# Fitting a nanobody to a PAS domain protein

How does a binder cover a surface that is both oily and polar? On this PAS domain-containing protein from Euzebyales, tryptophans and leucines lie beside charged side chains and histidines. Covering nonpolar groups is generally favorable, but polar groups stripped of water need new partners.

Target sequence: MRSPRRGVGPRPLSLHERKMMSGASRPDGGGTAVVIVDRRWKVTHVSPRFTELLGWPPELVSGRSLADLAHPDDQGGFQAALHELDLLGFASLDCRVCHHTGGWWRLAGTMTGHQQLMTLLCEVQPQD

Starting nanobody (VHH): EVQLVESGGGLVQAGGSLRLSCVASGITSGFYLAAWYRQPPGNERDWVATIWGDDTAYADSVKGRFTVSRDNAKNTLYLQMNSLEPEDTATYYCWDKRNDIWGQGTLVTVSS

Modelled complex:
């Protein structure tokens, strides 16, 4: 279930092109992932689907800020989500995150807090 | 204006070594999350290596032979490629996540 901007350089492959070229790695529609982070967005756990969809090995992502993967223009949403969680007990996050092969994917979901951790249940899909 | 320029590609015999450089112009904070990719002739682009802070990761096909590093005083990302094989023949690209920019590529040809 089913490859690769900005400045000068090669453009990322479109979704269509990746489907035609990377049959071993990516479905075209994305899917649901779970990410667990602390209050500084430091990743403590990603579900297997996160790795399958974005390609980042869990050992590389663990201990890093989820915001490190987010598009430079989407950083403000992370601060807003923390504020919303504190006020309402849940929050939304909707941002672009980078795929390990390059290019931007949409990550959109709902966060809830428990003790010192936040659980993000999200849809992750190519942005085309 | 921010640009990345790769260099260091060329023709090398199997078993040889090359060091690729990716020089950033206009970046003042250096590389933090950056990566190398390669596109073999007639094939899709493949991930090669990532540097993320002090951590590195490598594609299985290059692990043990390639090393990614950086010198932020020179605004340069490096890829040291040892024990080159004909299957390493490709155009190599660097990418900087912070600015979302790619270099133009440098061609590496490994002859048997």
């Amino acid at each position: 279930m089913r490859s690769p901007r900005r400045g000068v350089g090669p453009r990322p492959l479109s979704l269509h092109e990746r489907k035609m070229m990377s049959g071993a790695s990516r479905p075209d529609g994305g899917g649901t992932a779970v990410v667990i982070v602390d209050r500084r967005w430091k990743v403590t756990h990603v579900s297997p689907r996160f790795t399958e969809l974005l390609g980042w090995p869990p050992e590389l992502v663990s201990g890093r800020s989820l915001a490190d993967l987010a598009h430079p223009d989407d950083q403000g949403g992370f601060q807003a989500a923390l504020h919303e969680l504190d006020l309402l007990g849940f929050a939304s996050l909707d941002c672009r995150v980078c795929h390990h092969t390059g290019g931007w994917w949409r990550l959109a979901g709902t966060m809830t807090g428990h003790q010192q951790l936040m659980t993000l249940l999200c849809e992750v899909q190519p942005q085309d | 204006e921010v640009q990345l320029v790769e260099s260091g590609g060329g023709l090398v015999q199997a078993g040889g070594s090359l060091r690729l450089s990716c020089v950033a112009s206009g970046i003042t904070s250096g590389f933090y999350l950056a990566a190398w990719y390669r596109q073999p002739p007639g094939n899709e682009r493949d991930w090669v290596a990532t540097i993320w802070g002090d951590d590195t990761a490598y594609a299985d096909s290059v692990k043990g032979r390639f090393t990614v590093s950086r010198d932020n005083a020179k605004n340069t990302l490096y890829l040291q490629m040892n024990s080159l094989e004909p299957e390493d023949t490709a155009t190599y690209y660097c990418w900087d996540k912070r600015n979302d920019i790619w270099g133009q590529g440098t061609l590496v040809t490994v002859s048997s």

Numbering runs sequentially along each chain, without an antibody scheme. All structures and effects here are predictions from a structural model, unverified by measurement. Each mutant is built from, and compared with, the best design so far, called the reference.

## The CDR1 and CDR2 face

Phenylalanine in place of the binder's Gly53 is predicted to weaken binding greatly. This CDR2 glycine only grazes target Arg64, and the mutant has no reliable docking arrangement. There may be no room for a ring, or the loop may need glycine's flexibility.

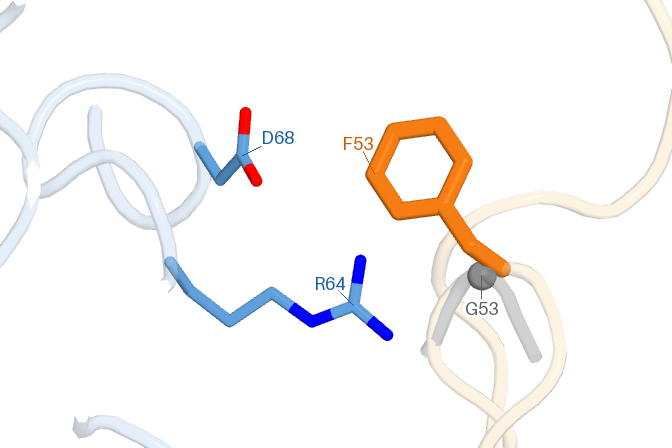
Phenylalanine in place of Gly53 near target Arg64 and Asp68, overlaid on the reference pose, with the old residue gray, the new orange and the target's blue. Here and below, any dashes link polar atoms that lie close in one sampled model; the text follows the consensus of the predictions, so the two can differ.

Lysine in place of Leu33, in CDR1, is strongly destabilizing for the modelled complex. The leucine lightly brushes target Trp56, Asp68, Leu69 and Cys98, whereas the mutant cannot be placed with confidence. Even with an aspartate nearby, this mostly nonpolar patch probably makes a charge costly to bury.

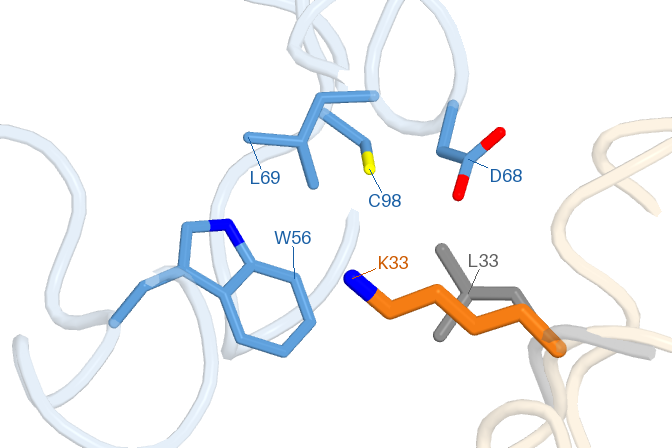
Lysine in place of Leu33, overlaid on the reference pose, with target Trp56, Asp68, Leu69 and Cys98.

With isoleucine in place of Thr50, computed affinity declines relative to the reference. Both CDR2 side chains rest against target Trp56, so the contacts do not explain the loss.

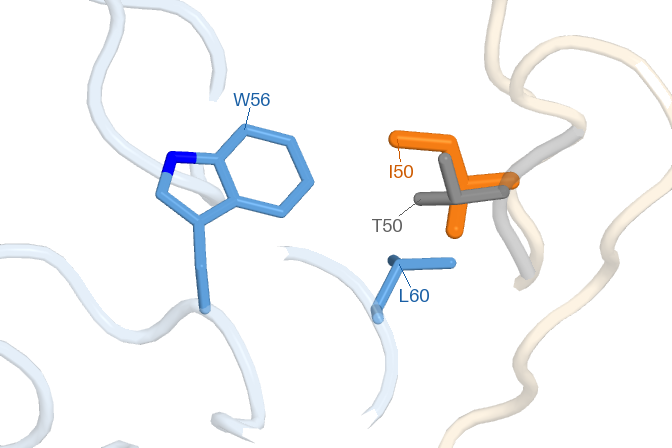
Isoleucine in place of Thr50, beside target Trp56 and Leu60.

Should the binder carry tyrosine in place of Trp52 and phenylalanine in place of Arg98, its affinity is expected to fall steeply. Trp52, in CDR2, lies against target Trp56, Leu60, Val61, Arg64, Asp68 and Leu69. It also hydrogen-bonds to Asp68 and, through backbone, to Arg64. Arg98, in CDR3, merely skims target Pro72. The mutant yields no dependable pose. Losing the broad indole ring is the likelier cause, but neither swap is tested alone.

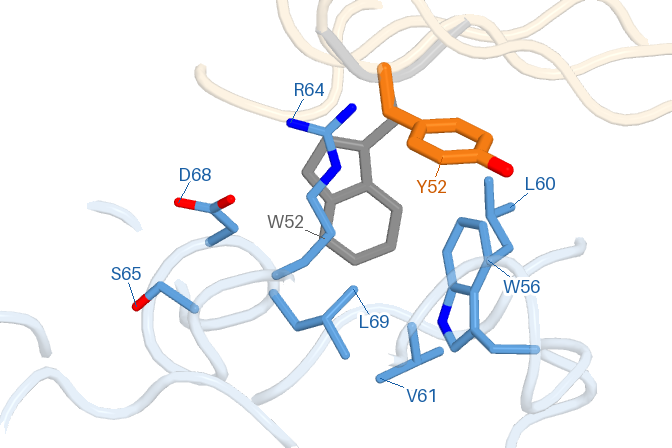
Tyrosine in place of Trp52, overlaid on the reference pose, with target residues including Trp56, Leu60, Arg64 and Asp68.

With phenylalanine in place of Leu33, predicted affinity rises. Glancing contacts with target Trp56, Asp68, Leu69 and Cys98 become real packing, although binder Trp52 loses its hold on Trp56. A larger, flat, uncharged side chain seems to fill space that leucine leaves open. This mutant becomes the reference.

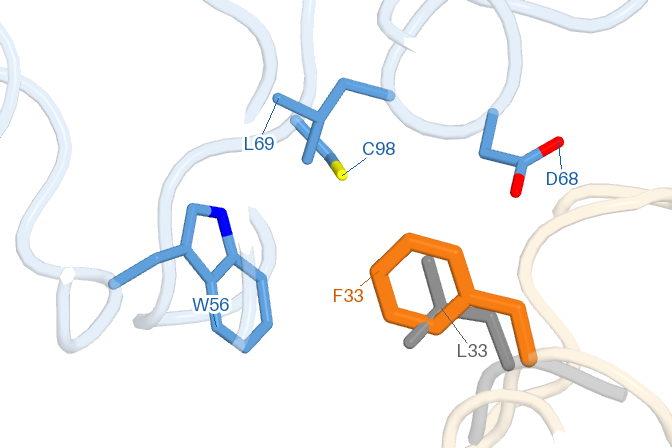
Phenylalanine in place of Leu33, among target Trp56, Asp68, Leu69 and Cys98.

Glutamate in place of Tyr32 weakens modelled binding. The CDR1 tyrosine hydrogen-bonds to target Arg64 and Asp68 and leans on the latter, while glutamate makes no lasting contact. An acid might pair with the arginine, but the aspartate may repel it.

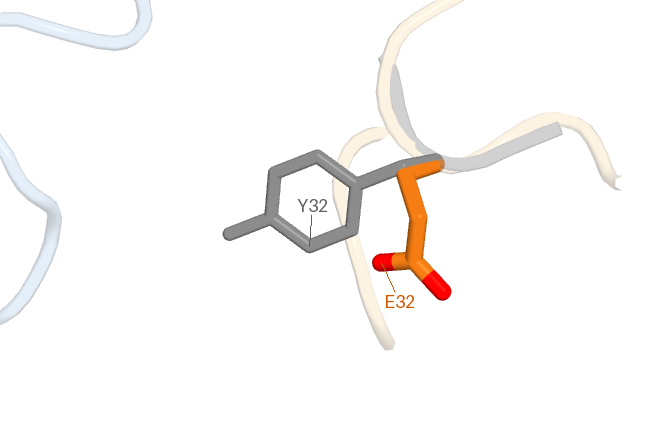
Glutamate in place of Tyr32, with the previous binder overlaid on the mutant's pose and no target residue near enough to draw.

## The CDR2 and CDR3 flanks

Methionine in place of Ala57, in CDR2, is predicted to stabilize the complex. Alanine scarcely reaches target Pro57 and Leu60, while methionine settles against both, plus Trp56 and His100. The binder shifts, gaining contacts that include Trp52 on target Trp56 and losing others, such as Tyr37's hydrogen bond to the target's His100 backbone. The benefit may therefore reflect both the new side chain and the repositioning. The reference now includes Met57.

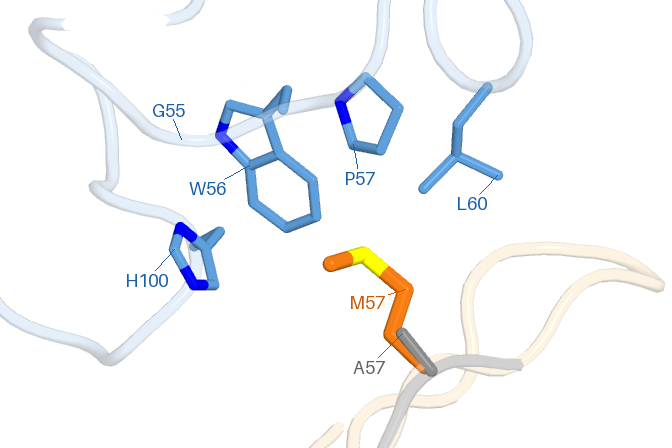
Methionine in place of Ala57 near target Trp56, Pro57, Leu60 and His100, with the previous binder overlaid on the mutant's pose.

In silico, the mutant with threonine in place of Lys97 falls far below the reference in affinity. The CDR3 lysine hydrogen-bonds to the backbone of target Asp68 and Ala70 while lying along Trp104. Threonine contacts target Cys98 and Trp104 but makes neither bond, presumably being too short. The binder moves, and its new contacts elsewhere do not compensate.

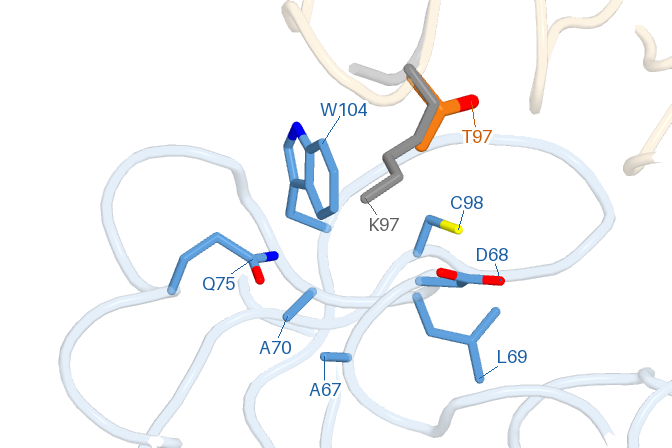
Threonine in place of Lys97, with target residues including Asp68, Ala70, Cys98 and Trp104.

Should the binder carry serine in place of Met57, its predicted affinity holds roughly steady. Methionine's broad packing gives way to a hydrogen bond with target His100, and binder Trp95 regains contact with target Cys98. Bulk is apparently optional here if a small side chain can engage the histidine. The reference keeps methionine.

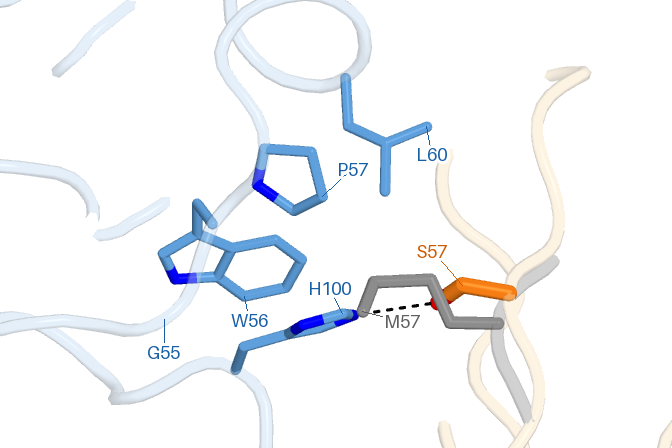
Serine in place of Met57, near target Trp56, Pro57, Leu60 and His100.

With asparagine in place of Asp55, computed affinity drops sharply. Both CDR2 residues sit against target Leu60, but only aspartate forms a salt bridge with Arg64. The pose shifts, and binder Lys97 picks up target Leu69. Because the two side chains are nearly the same shape, the missing charge is the probable cause.

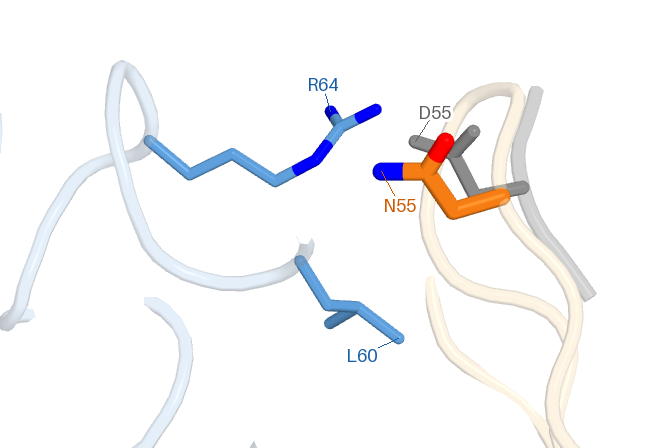
Asparagine in place of Asp55, beside target Leu60 and Arg64.

Asparagine in place of Asp55, combined with glutamine in place of Asn99, is predicted to weaken binding severely. The bridge to target Arg64 is again absent, and binder Phe33 loses target Cys98. In CDR3, glutamine grazes target Pro72 just as Asn99 does, offering no evident repair.

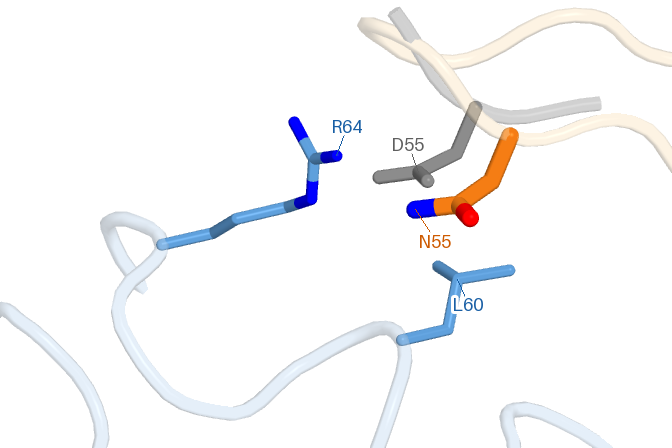
Asparagine in place of Asp55 in the double mutant, with target Leu60 and Arg64.

Threonine in place of Met57, together with asparagine in place of Arg98, stabilizes the modelled complex. Threonine gives up methionine's wider reach but both hydrogen-bonds to and packs against target His100. Binder residue 98 stays marginal to target Pro72. As the pose shifts, binder Trp95 meets target Cys98 and Asp100 meets target His71, while Tyr37 loses its hydrogen bond to the target's Gly102 backbone. Threonine's hydroxyl and methyl plausibly suit the histidine, but the credit belongs to the pair. Both swaps enter the reference.

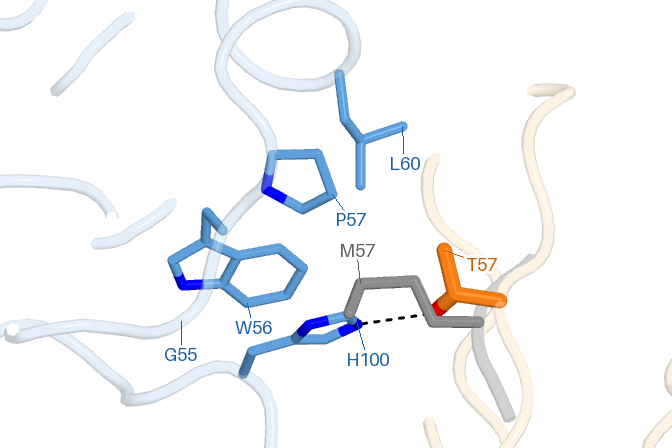
Threonine in place of Met57, near target Trp56, Pro57, Leu60 and His100.

## CDR1 and the patch around target Trp56

With glutamine in place of Phe33 and asparagine in place of Thr57, computed affinity sinks well below the reference. No credible pose emerges. The swaps remove the ring that covers target Trp56, Asp68, Leu69 and Cys98, along with the threonine that engages His100. A polar amide probably suits the former patch poorly, though either change could contribute.

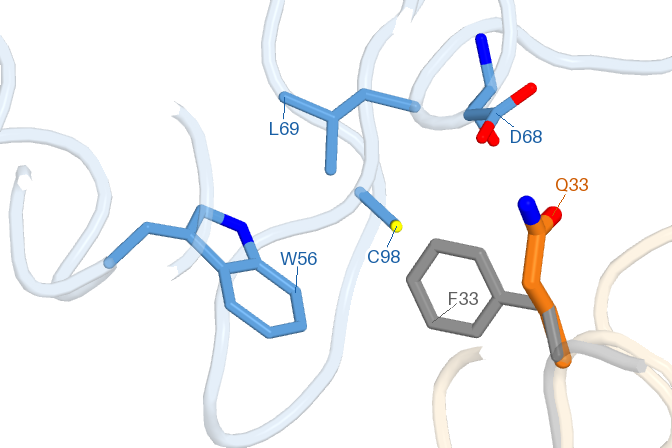
Glutamine in place of Phe33, overlaid on the reference pose, with target Trp56, Asp68, Leu69 and Cys98.

Should the binder carry aspartate in place of Tyr32 and glycine in place of Phe33, its affinity is expected to plunge. The model finds no convincing placement. Tyrosine's hydrogen bond to target Arg64 and phenylalanine's packing are both at stake. Glycine likely leaves a hollow, and aspartate may be repelled by target Asp68, but the effects cannot be separated.

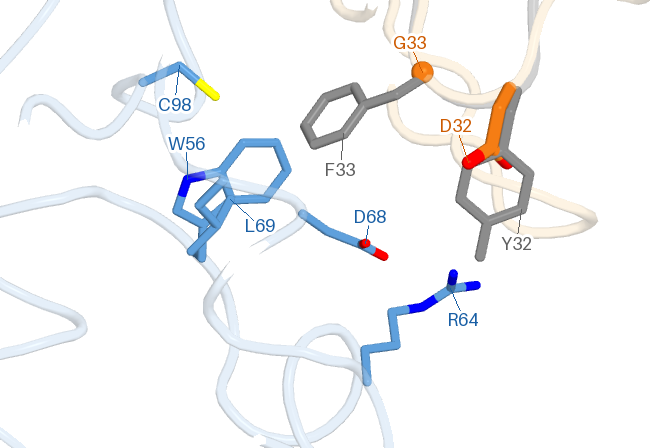
Aspartate in place of Tyr32 and glycine in place of Phe33, overlaid on the reference pose, with target Trp56, Arg64, Asp68, Leu69 and Cys98.

## CDR3 beside target Trp104 and Pro72

With arginine in place of Lys97, predicted affinity falls a long way. Arginine preserves the positive charge and the contact with target Trp104, but the binder shifts and the hydrogen bonds to the Asp68 and Ala70 backbone disappear. The broad guanidinium group may not fit where lysine's compact tip does.

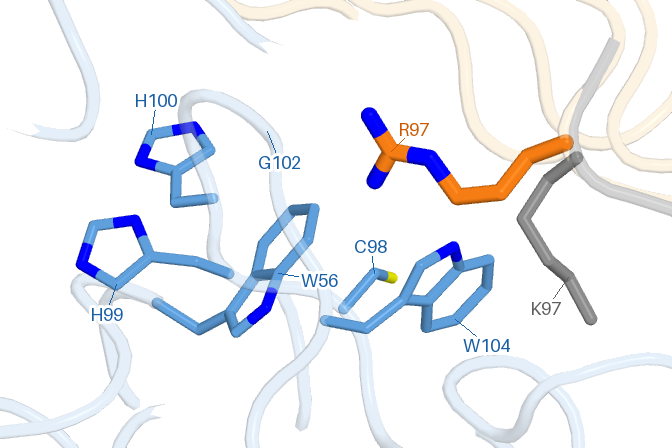
Arginine in place of Lys97 near target Trp56, Cys98, His100 and Trp104, with the previous binder overlaid on the mutant's pose.

Glutamine in place of Lys97 greatly weakens modelled binding. It keeps the hydrogen bonds to the backbone of target Asp68 and Ala70 but loses both the charge and the packing on Trp104. Binder Thr57 also stops packing against target His100. Taken with threonine and arginine, this suggests that the position needs lysine's combination of reach, nonpolar stem and small charged tip.

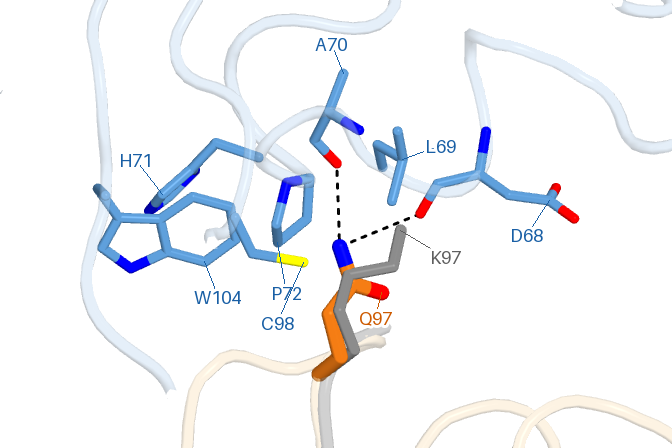
Glutamine in place of Lys97, with target residues including Asp68, Ala70 and Trp104.

Glutamate in place of Asn99 is roughly neutral for predicted binding. Either residue only skims target Pro72, which may explain the tolerance, although binder Asp100 loses its packing on target His71. The swap is not kept.

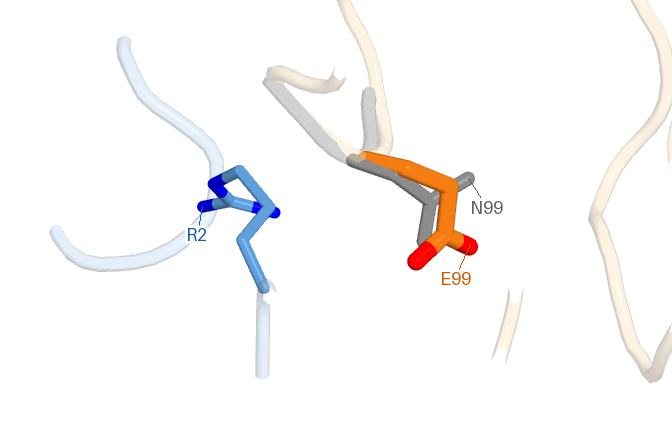
Glutamate in place of Asn99 near target Arg2, with the previous binder overlaid on the mutant's pose.

## The whole interface

The best design carries Phe33, Thr57 and Asn98. It is predicted to bind far better than the starting nanobody, with a confidently modelled interface.

Final sequence: EVQLVESGGGLVQAGGSLRLSCVASGITSGFYFAAWYRQPPGNERDWVATIWGDDTTYADSVKGRFTVSRDNAKNTLYLQMNSLEPEDTATYYCWDKNNDIWGQGTLVTVSS

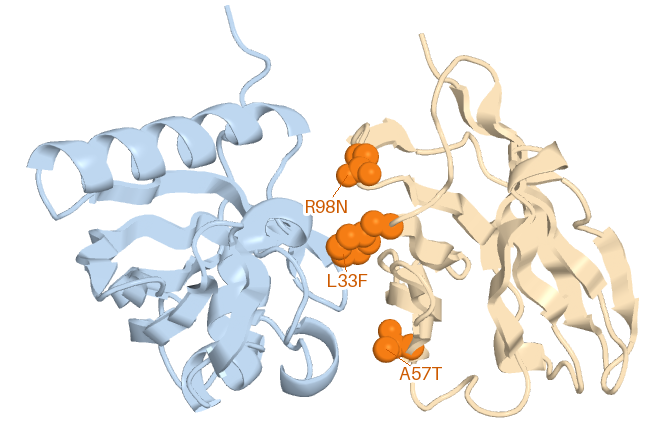
The final complex, with the target pale blue, the binder pale orange and side chains that differ from the start as orange spheres.

The predictions favor an aromatic center, with binder Phe33 and Trp52 covering the target's surface around Trp56 and Leu69. Around it they favor well-matched polar partners: Tyr32 and a negatively charged Asp55 for target Arg64, and Lys97 for the target's Asp68 and Ala70 backbone and Trp104 ring. Binder position 57 does well when it engages target His100, by packing, a hydrogen bond or both. In the final model, binder Tyr37, Trp47, Trp95 and Asp100 add contacts whose importance remains untested, while position 99 accepts either asparagine or glutamate.

The predictions argue against bulk at binder position 53, isoleucine at 50, an acid at 32, and a charged, polar or absent side chain at 33. They also discourage seemingly conservative swaps, such as asparagine at 55 or arginine at 97, where this target appears to need a particular charge and shape.